The target is a DUF2158 domain-containing protein from Pseudomonadota.

Target sequence: MDLKPGDIVMLKSGGQAMTVAEAGEDSAVCLWMGEEGDLFRETLPLAVLDSIAVEVDDEDDNDDLDEDEQTKVA

Starting nanobody, numbered sequentially along the chain: QVKLEESGGGLVQAGGSLRLSCAASGSISKGYLGGWFRQAPGKEREFVADITGEGGSTYYADSVKGRFTIYRDNYKNTVYLQMNSLKPEDTAVYYCNARHQFEPKAYWGQGTQVTVSS

Predicted complex (target, then binder):
């Protein structure tokens, strides 16, 4: 599991989604909001986390269609 | 359907101040966790600060604690990051972020450039 700050994770046992603040070798600092609006922070082992896919927008990442030079056959 | 729009970035000398704004459009209500991340060229994205949707609780990265203040204006549906005592190492693209506590999806802004000259 390769976590980055801003990724969304949850416990393998379930529960609320959490935001990764920092990612370490074996653990991550996770943030979430309680029912009354409190901010909670906990450092959790990566072994108990599942990542939820978070797309990092790269304006250029849609596998460029290179319709120039390389499609020409002489 | 939440759209986030950052503003307030720019060029500033070391020791100076800037205030970033993250205006939300769409249905932002209490229950959202909002915050700021930043990414400098050649570095991984870094957490900066988070604030609860009601504005009662905050959390800061150690590198900015005491210099940056995050706060929210509920009437304008806007999250602010006041950045004081800026250093060249604060140079980065700053992204605002929002996530509802019950949703596994976060909304991100496009980023605003902050450049701190020495």
């Amino acid at each position: 599991m390769d976590l980055k700050p801003g990724d969304i994770v949850m416990l393998k046992s379930g529960g609320q989604a959490m935001t990764v603040a920092e990612a370490g070798e074996d653990s991550a600092v996770c943030l979430w909001m309680g029912e009354e609006g409190d901010l909670f922070r906990e450092t959790l082992p990566l072994a108990v986390l599942d990542s939820i896919a978070v797309e990092v927008d790269d304006e250029d990442d849609n596998d460029d269609l290179d319709e120039d030079e390389q499609t020409k056959v002489a | 359907q939440v759209k986030l729009e950052e503003s307030g970035g720019g060029l500033v000398q070391a020791g100076g101040s800037l205030r970033l704004s993250c205006a939300a459009s769409g249905s932002i209500s209490k229950g959202y966790l909002g915050g700021w991340f930043r990414q400098a060229p050649g570095k991984e994205r870094e957490f900066v600060a988070d604030i609860t949707g009601e504005g009662g609780s905050t959390y800061y990265a150690d590198s900015v604690k005491g210099r940056f203040t995050i706060y929210r204006d509920n009437y304008k549906n806007t999250v602010y990051l006041q950045m004081n005592s800026l250093k060249p190492e604060d140079t980065a693209v700053y992204y605002c972020n929002a996530r509802h506590q019950f949703e596994p999806k976060a909304y991100w802004g496009q980023g605003t450039q902050v450049t701190v000259s020495s």

All structures here are computer models, and every effect on binding is predicted by scoring them rather than measured.

The first candidate is G31S+D50S+P104A+K105R, and its predicted affinity is higher than that of the starting design. In CDR2, Asp50 lies against the target's Leu31, whereas the smaller Ser50 only grazes it, so removing a charge from beside a hydrophobic side chain may help. In CDR3, Ala104 keeps proline's contact with the target's Ile52, Arg105 brushes the target's Ile8 and Val54, and the backbone of Gln101 gains a hydrogen bond to the target's Gln16. The binder's position 31 stays marginal. No single replacement can take the credit, and all four enter the baseline.

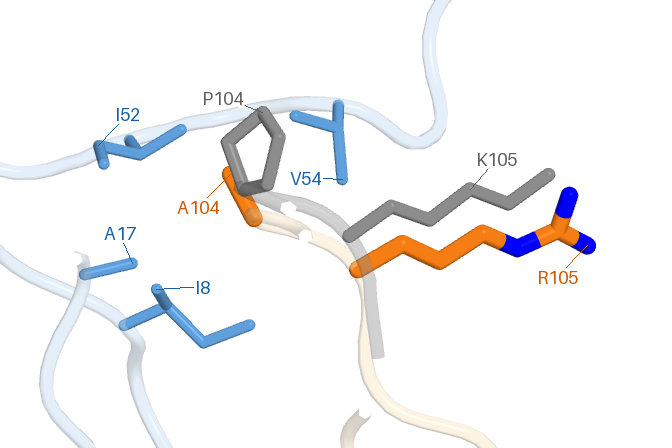
P104A+K105R near the target's Ile8, Ile52 and Val54, with old side chains in gray, new ones in orange and target residues in blue. Dashes in these pictures mark polar contacts in a single prediction; the discussion ignores those that don't recur across predictions.

With L33H+S50T+E54I, the modelled interface deteriorates. The candidate has no reliable pose, so its contacts cannot be read. In the baseline, Leu33 of CDR1 rests on the target's Leu31 and Leu39, while the binder's Ser50 and Glu54 contribute little. A polar histidine may suit that hydrophobic patch poorly, though its effect is not isolated.

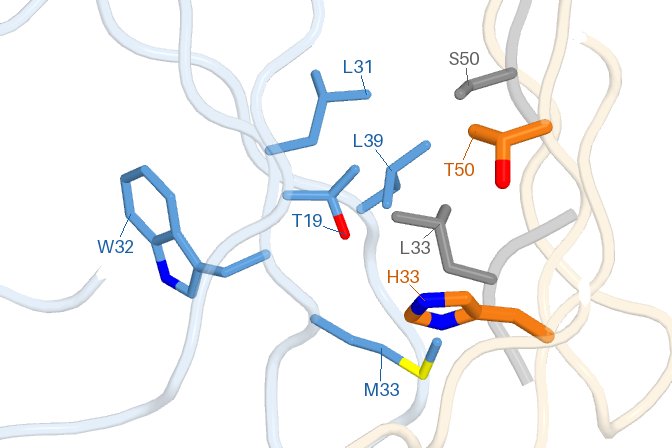
L33H+S50T with the target's Leu31, Met33 and Leu39.

K30F+L33S+Y59G is far inferior by the score, and the model cannot place it with confidence. The binder's Lys30 only skims the target, but Leu33 and CDR2's Tyr59 together cover the target's Leu31, Leu39 and Arg41. Shrinking them to serine and glycine probably removes much of that packing.

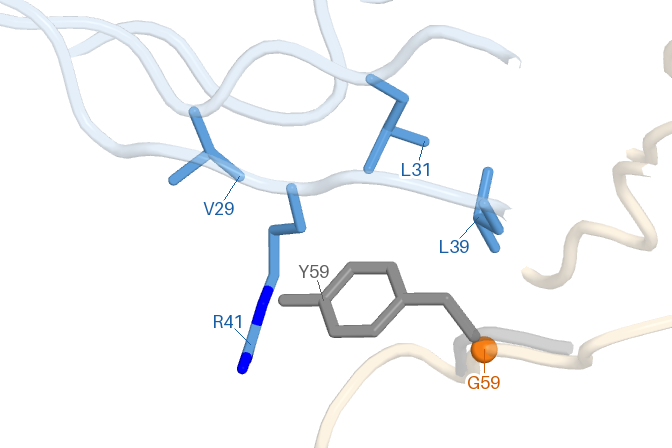
Y59G, laid onto the baseline pose, beside the target's Leu31, Leu39 and Arg41.

Predicted affinity increases with R99F, which joins the baseline. In CDR3, Arg99 lies across the target's Ile8, Ala17 and Met18 and hydrogen-bonds to Thr19 and the Ala17 backbone. Phe99 gives up those bonds and packs against all of these residues, suggesting that this largely nonpolar site prefers a hydrophobic ring to a charged group. Nearby, the binder's Leu33 moves from the target's Leu31 to Met33, and Gln101 trades its bond with the target's Gln16 for one to the Met33 backbone.

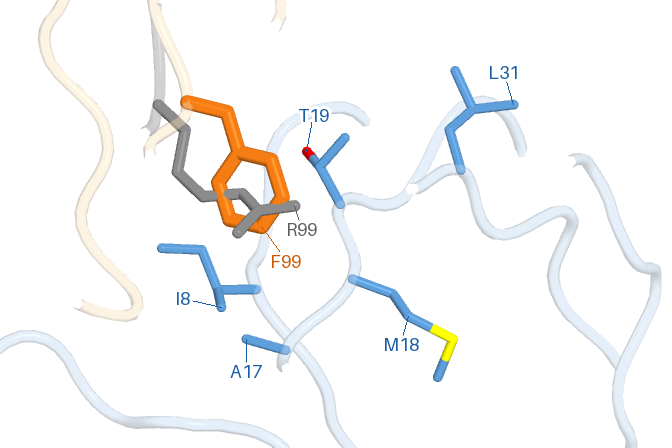
R99F against the target's Ile8, Ala17, Met18 and Thr19, with the old binder laid onto the new pose.

The modelled interaction gets much weaker with L33A+S57D+Y59F+F99I, and no dependable pose emerges. All four replacements alter binder residues that contact the target. Ala33 has less reach than leucine, Asp57 puts a charge where serine meets the target's Leu39, Phe59 lacks the tyrosine hydroxyl, and Ile99 replaces a flat ring with a branched chain. Any of these could contribute.

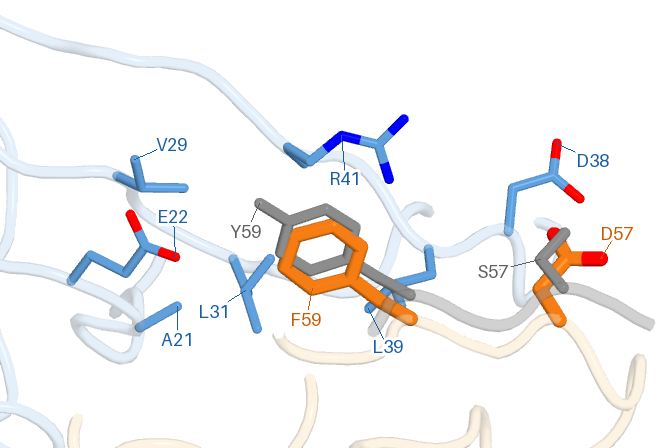
Y59F+S57D near the target's Leu31, Asp38, Leu39 and Arg41.

S57N leaves predicted affinity essentially unchanged. Like serine, Asn57 in CDR2 sits against the target's Leu39, and it adds a hydrogen bond to that residue's backbone. The bond may merely replace one made with water. The baseline keeps Ser57.

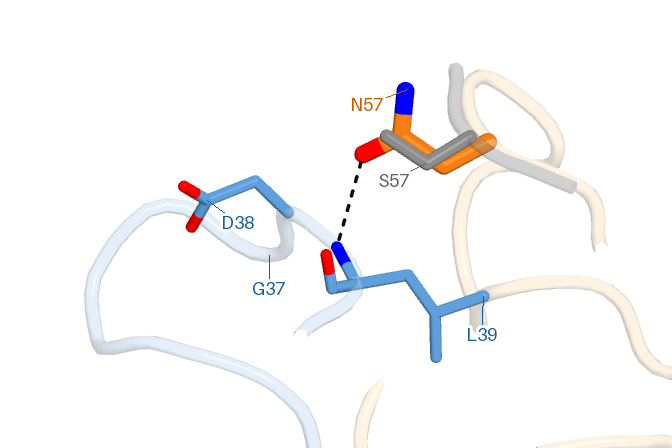
S57N beside the target's Gly37, Asp38 and Leu39.

For S27L+Y59L+A106W, predicted affinity is much lower, and the pose is too uncertain to interpret. In the baseline, the binder's Ser27 has no stable contact and Ala106 only brushes the target's Ile8. Leu59 may not replace the tyrosine's broad contact with the target's Leu31 and Arg41, or the bulky Trp106 may fit badly.

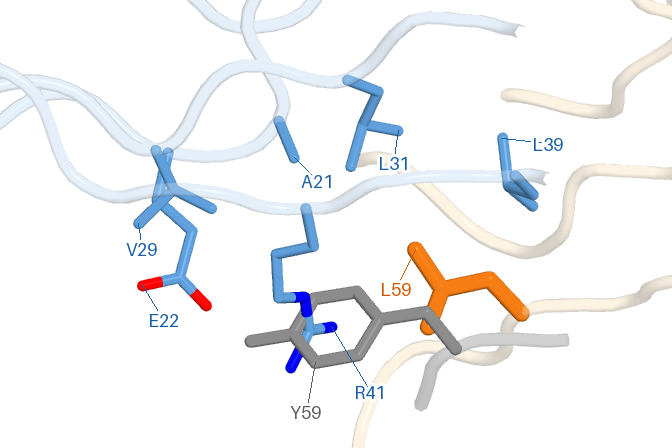
Y59L with the target's Leu31, Leu39 and Arg41.

F99Y makes the modelled interaction much weaker. Tyr99 keeps the packing on the target's Ile8, Ala17, Met18 and Thr19 and adds hydrogen bonds to the backbone of Ala17 and Met18. The binder's Leu33 also regains the target's Leu31. These contacts do not explain the loss. Since the only chemical difference is a hydroxyl, one possibility is that burying a polar group here costs more than its bonds return.

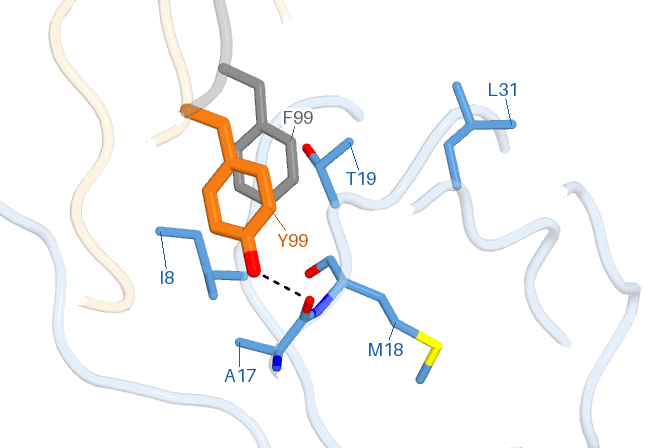
F99Y among the target's Ile8, Ala17, Met18 and Thr19.

Predicted affinity decreases with Q101A. Gln101 in CDR3 packs against the target's Met33 and hydrogen-bonds to its backbone, while the short Ala101 does neither and touches the target's Gln16 instead. The binder's Leu33 also loses Met33. A salt bridge forms between framework Arg45 and the target's Asp7, but apparently does not make up for the lost hold on Met33.

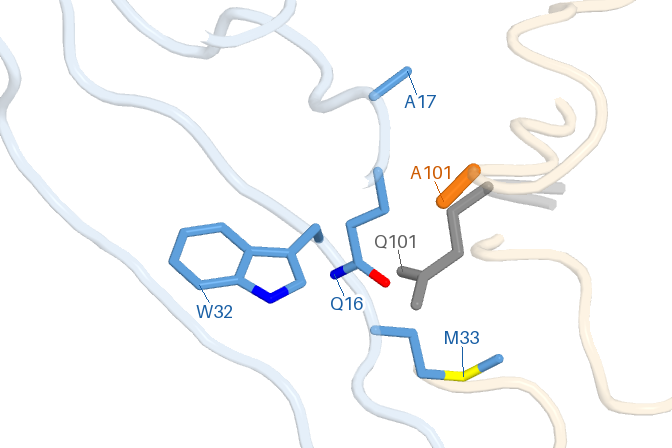
Q101A near the target's Gln16 and Met33.

A106L is inferior to the baseline by the score. Where alanine only grazes the target's Ile8, Leu106 in CDR3 packs against Ile8 and Val54 and forms a backbone-to-backbone hydrogen bond with the target's Glu55. The binder's Tyr107 reaches the target's Asp57, its Leu33 picks up the target's Leu31, and Arg45 pairs with the target's Asp7. The contacts give no clear reason for the decline, although the target's acidic tail may be flexible and costly to pin down.

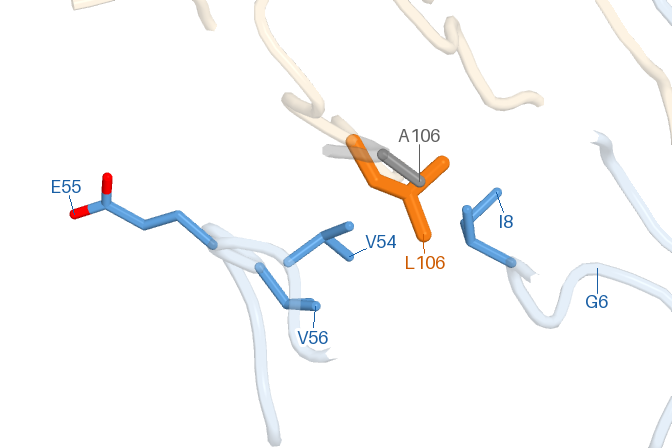
A106L by the target's Ile8, Val54 and Glu55, with the old binder laid onto the new pose.

The modelled interface deteriorates sharply with F99H. His99 still lies on the target's Ile8, Ala17 and Met18, but meets Thr19 through a hydrogen bond instead of packing. The binder's Leu33 shifts from the target's Met33 to Leu31, and Tyr59 gains the target's Leu39. As with tyrosine, a more polar ring seems a poor substitute for phenylalanine, even when it finds a bonding partner.

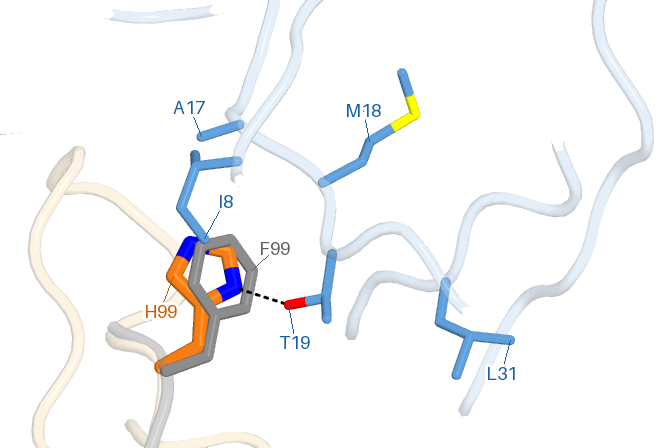
F99H with the target's Ile8, Ala17, Met18 and Thr19.

K30S+S50D+G53S+F99R gives a far lower predicted affinity. The pose shifts, and Arg99 contacts the target's Ile8 and Thr19 but not Ala17 or Met18. Asp50 again presses on the target's Leu31, Ser53 meets the target's Met33, and Ser30 remains peripheral. The Arg45 salt bridge to the target's Asp7 also appears. Reversing R99F probably accounts for part of the loss, and the restored charge at binder position 50 may add to it.

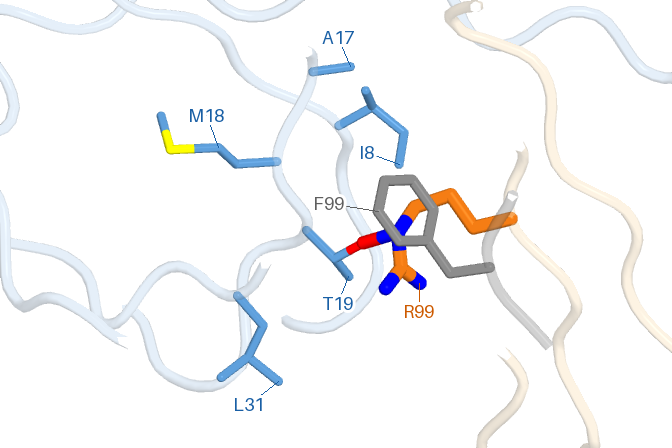
F99R near the target's Ile8, Ala17, Met18 and Thr19.

Y32F+S50D+F99L+Q101P also scores as far inferior. In a shifted pose, Leu99 keeps the target's Ile8, Ala17 and Met18 but misses Thr19, which framework Phe37 now touches. Pro101 cannot donate a hydrogen bond and leaves the target's Met33 for Gln16, and the binder's Leu33 loses Met33 too. Asp50 returns to the target's Leu31, while Phe32 stays marginal. Hydrophobicity alone may not suffice at binder position 99, but the other replacements confound that reading.

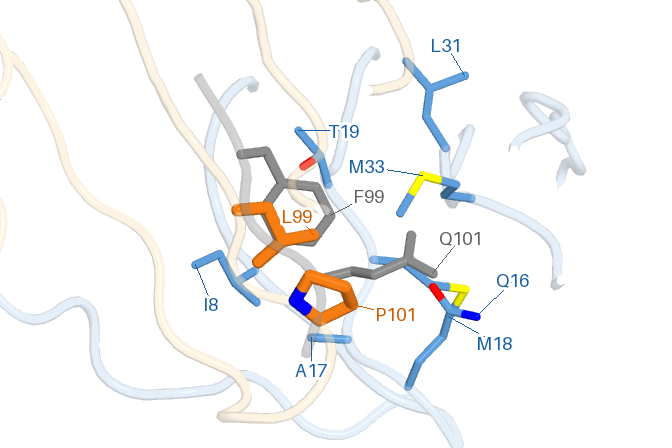
F99L+Q101P with the target's Ile8, Gln16, Ala17, Met18 and Met33.

With T52W+Y59M+F99Q+H100Q, predicted affinity decreases greatly. The pose moves, and Trp52 in CDR2 covers the same target residues as threonine, with its hydrogen bond passing from the Gly37 backbone to that of Asp38. Met59 spreads over the target's Leu31, Leu39, Phe40 and Arg41, and Gln100 brushes the target's Met33. Gln99 bonds to the target's Ala17 backbone and Thr19 but loses Met18. A polar side chain at binder position 99 is a plausible cause, though not an isolated one.

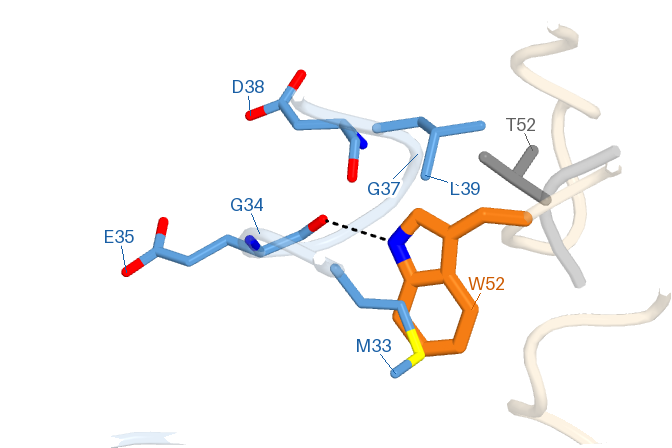
T52W beside the target's Met33, Gly37, Asp38 and Leu39.

The modelled interaction is much weaker for S50L+F99R+R105G. Leu50 reaches the target's Thr19, Leu31 and Leu39, while the binder's Leu33 exchanges Leu39 for the target's Trp32, perhaps through crowding. Arg99 restores the bonds to the target's Ala17 backbone and Thr19 at the expense of the ring's packing. Gly105 loses a light touch on the target's Ile8, and Gln101 no longer bonds to the target's Met33. The lost phenylalanine is again a likely contributor.

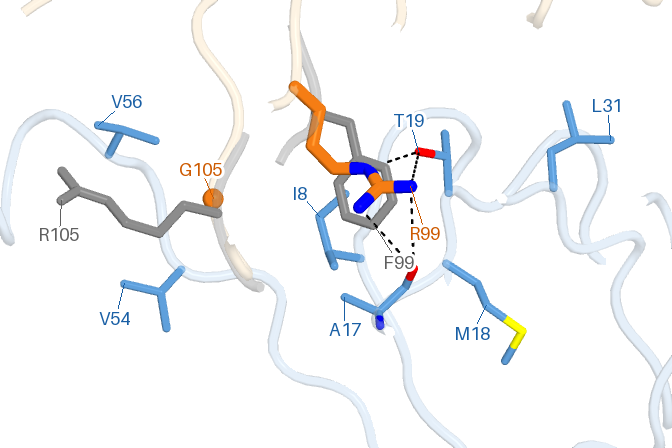
F99R+R105G near the target's Ile8, Ala17, Met18, Thr19 and Val54.

The modelled interface improves with T52N+H100D+F102Y, and this candidate becomes the baseline. Asn52 keeps threonine's contact with the target's Met33 and its hydrogen bond to the Gly37 backbone, but no longer packs on Gly37, Asp38 or Leu39. In CDR3, Asp100 has no lasting contact, like the histidine before it, and Tyr102 just reaches the target's Gly34. The contacts do not account for the gain, which cannot be assigned to any one replacement.

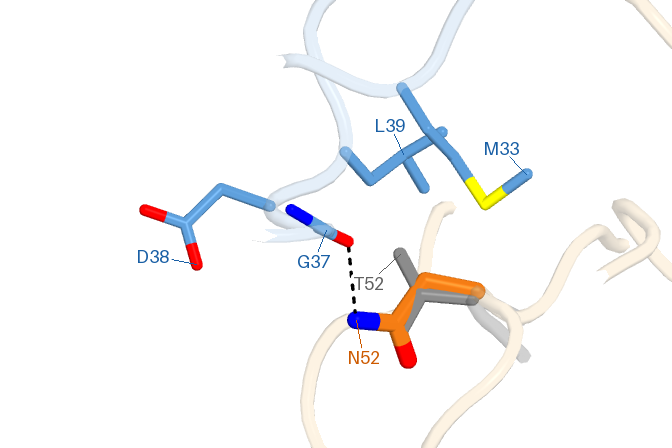
T52N with the target's Met33, Gly37, Asp38 and Leu39.

G53W lowers predicted affinity and is not kept. Gly53 in CDR2 lightly touches the target's Met33, whereas Trp53 finds no stable partner. The binder's Leu33 and Asn52 gain packing on the target's Leu31 and Gly37, respectively, which does not explain the decline. The loop may favor a small residue here, since the large ring adds no contact of its own.

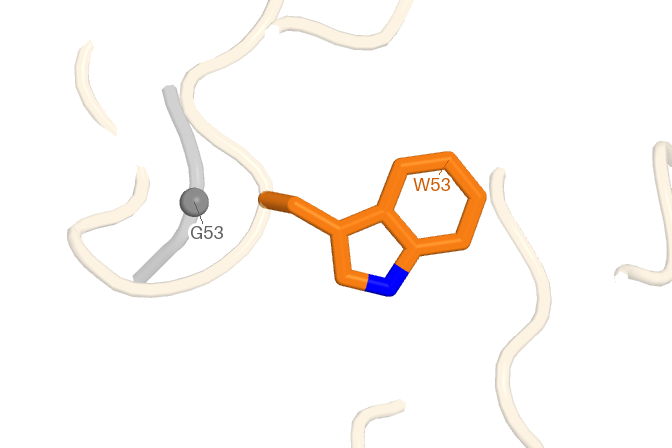
G53W with the old binder laid onto the new pose and no target residue close enough to be drawn.

The best design overall carries G31S+D50S+T52N+R99F+H100D+F102Y+P104A+K105R. Its predicted affinity is far higher than that of the starting nanobody, and its modelled interface is of moderate confidence.

Final sequence: QVKLEESGGGLVQAGGSLRLSCAASGSISKSYLGGWFRQAPGKEREFVASINGEGGSTYYADSVKGRFTIYRDNYKNTVYLQMNSLKPEDTAVYYCNAFDQYEARAYWGQGTQVTVSS

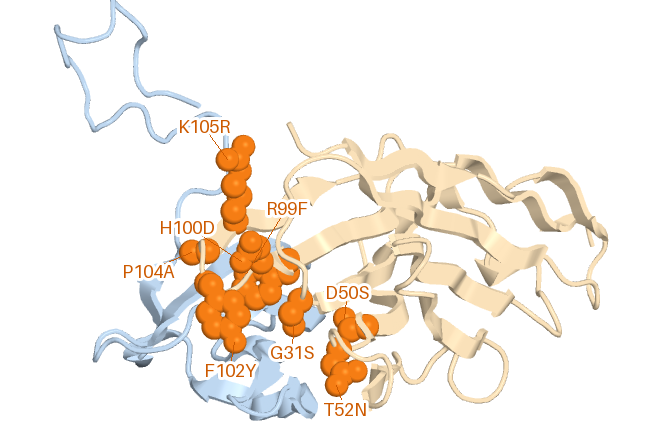
The final complex, with the target in pale blue, the binder in pale orange and side chains that differ from the start as orange spheres.

Above all, the predictions favor phenylalanine at binder position 99, against the target's Ile8, Ala17, Met18 and Thr19. Arginine, tyrosine and histidine each do worse there despite forming hydrogen bonds. They also favor Gln101, whose long polar side chain can both pack on the target's Met33 and bond to its backbone.

Around the target's Leu31, Met33, Leu39 and Arg41, the favored designs keep a hydrophobic Leu33, an aromatic Tyr59 and a small, neutral Ser50, although these binder positions are tested only in combinations. A compact polar residue at binder position 52 bonds to the target's Gly37 backbone, and serine or asparagine serves equally at 57. The framework, never varied, completes the interface: Phe37, Arg45 and Trp108 meet the target's Pro5 and Gly6 region, and Phe47 lies on the target's Ala21 and Leu31.

The predictions argue against polar groups at binder position 99, against trimming Gln101, and against added bulk at 53 or 106. Extra hydrogen bonds or wider contact are not in themselves a reason to expect higher affinity for this target.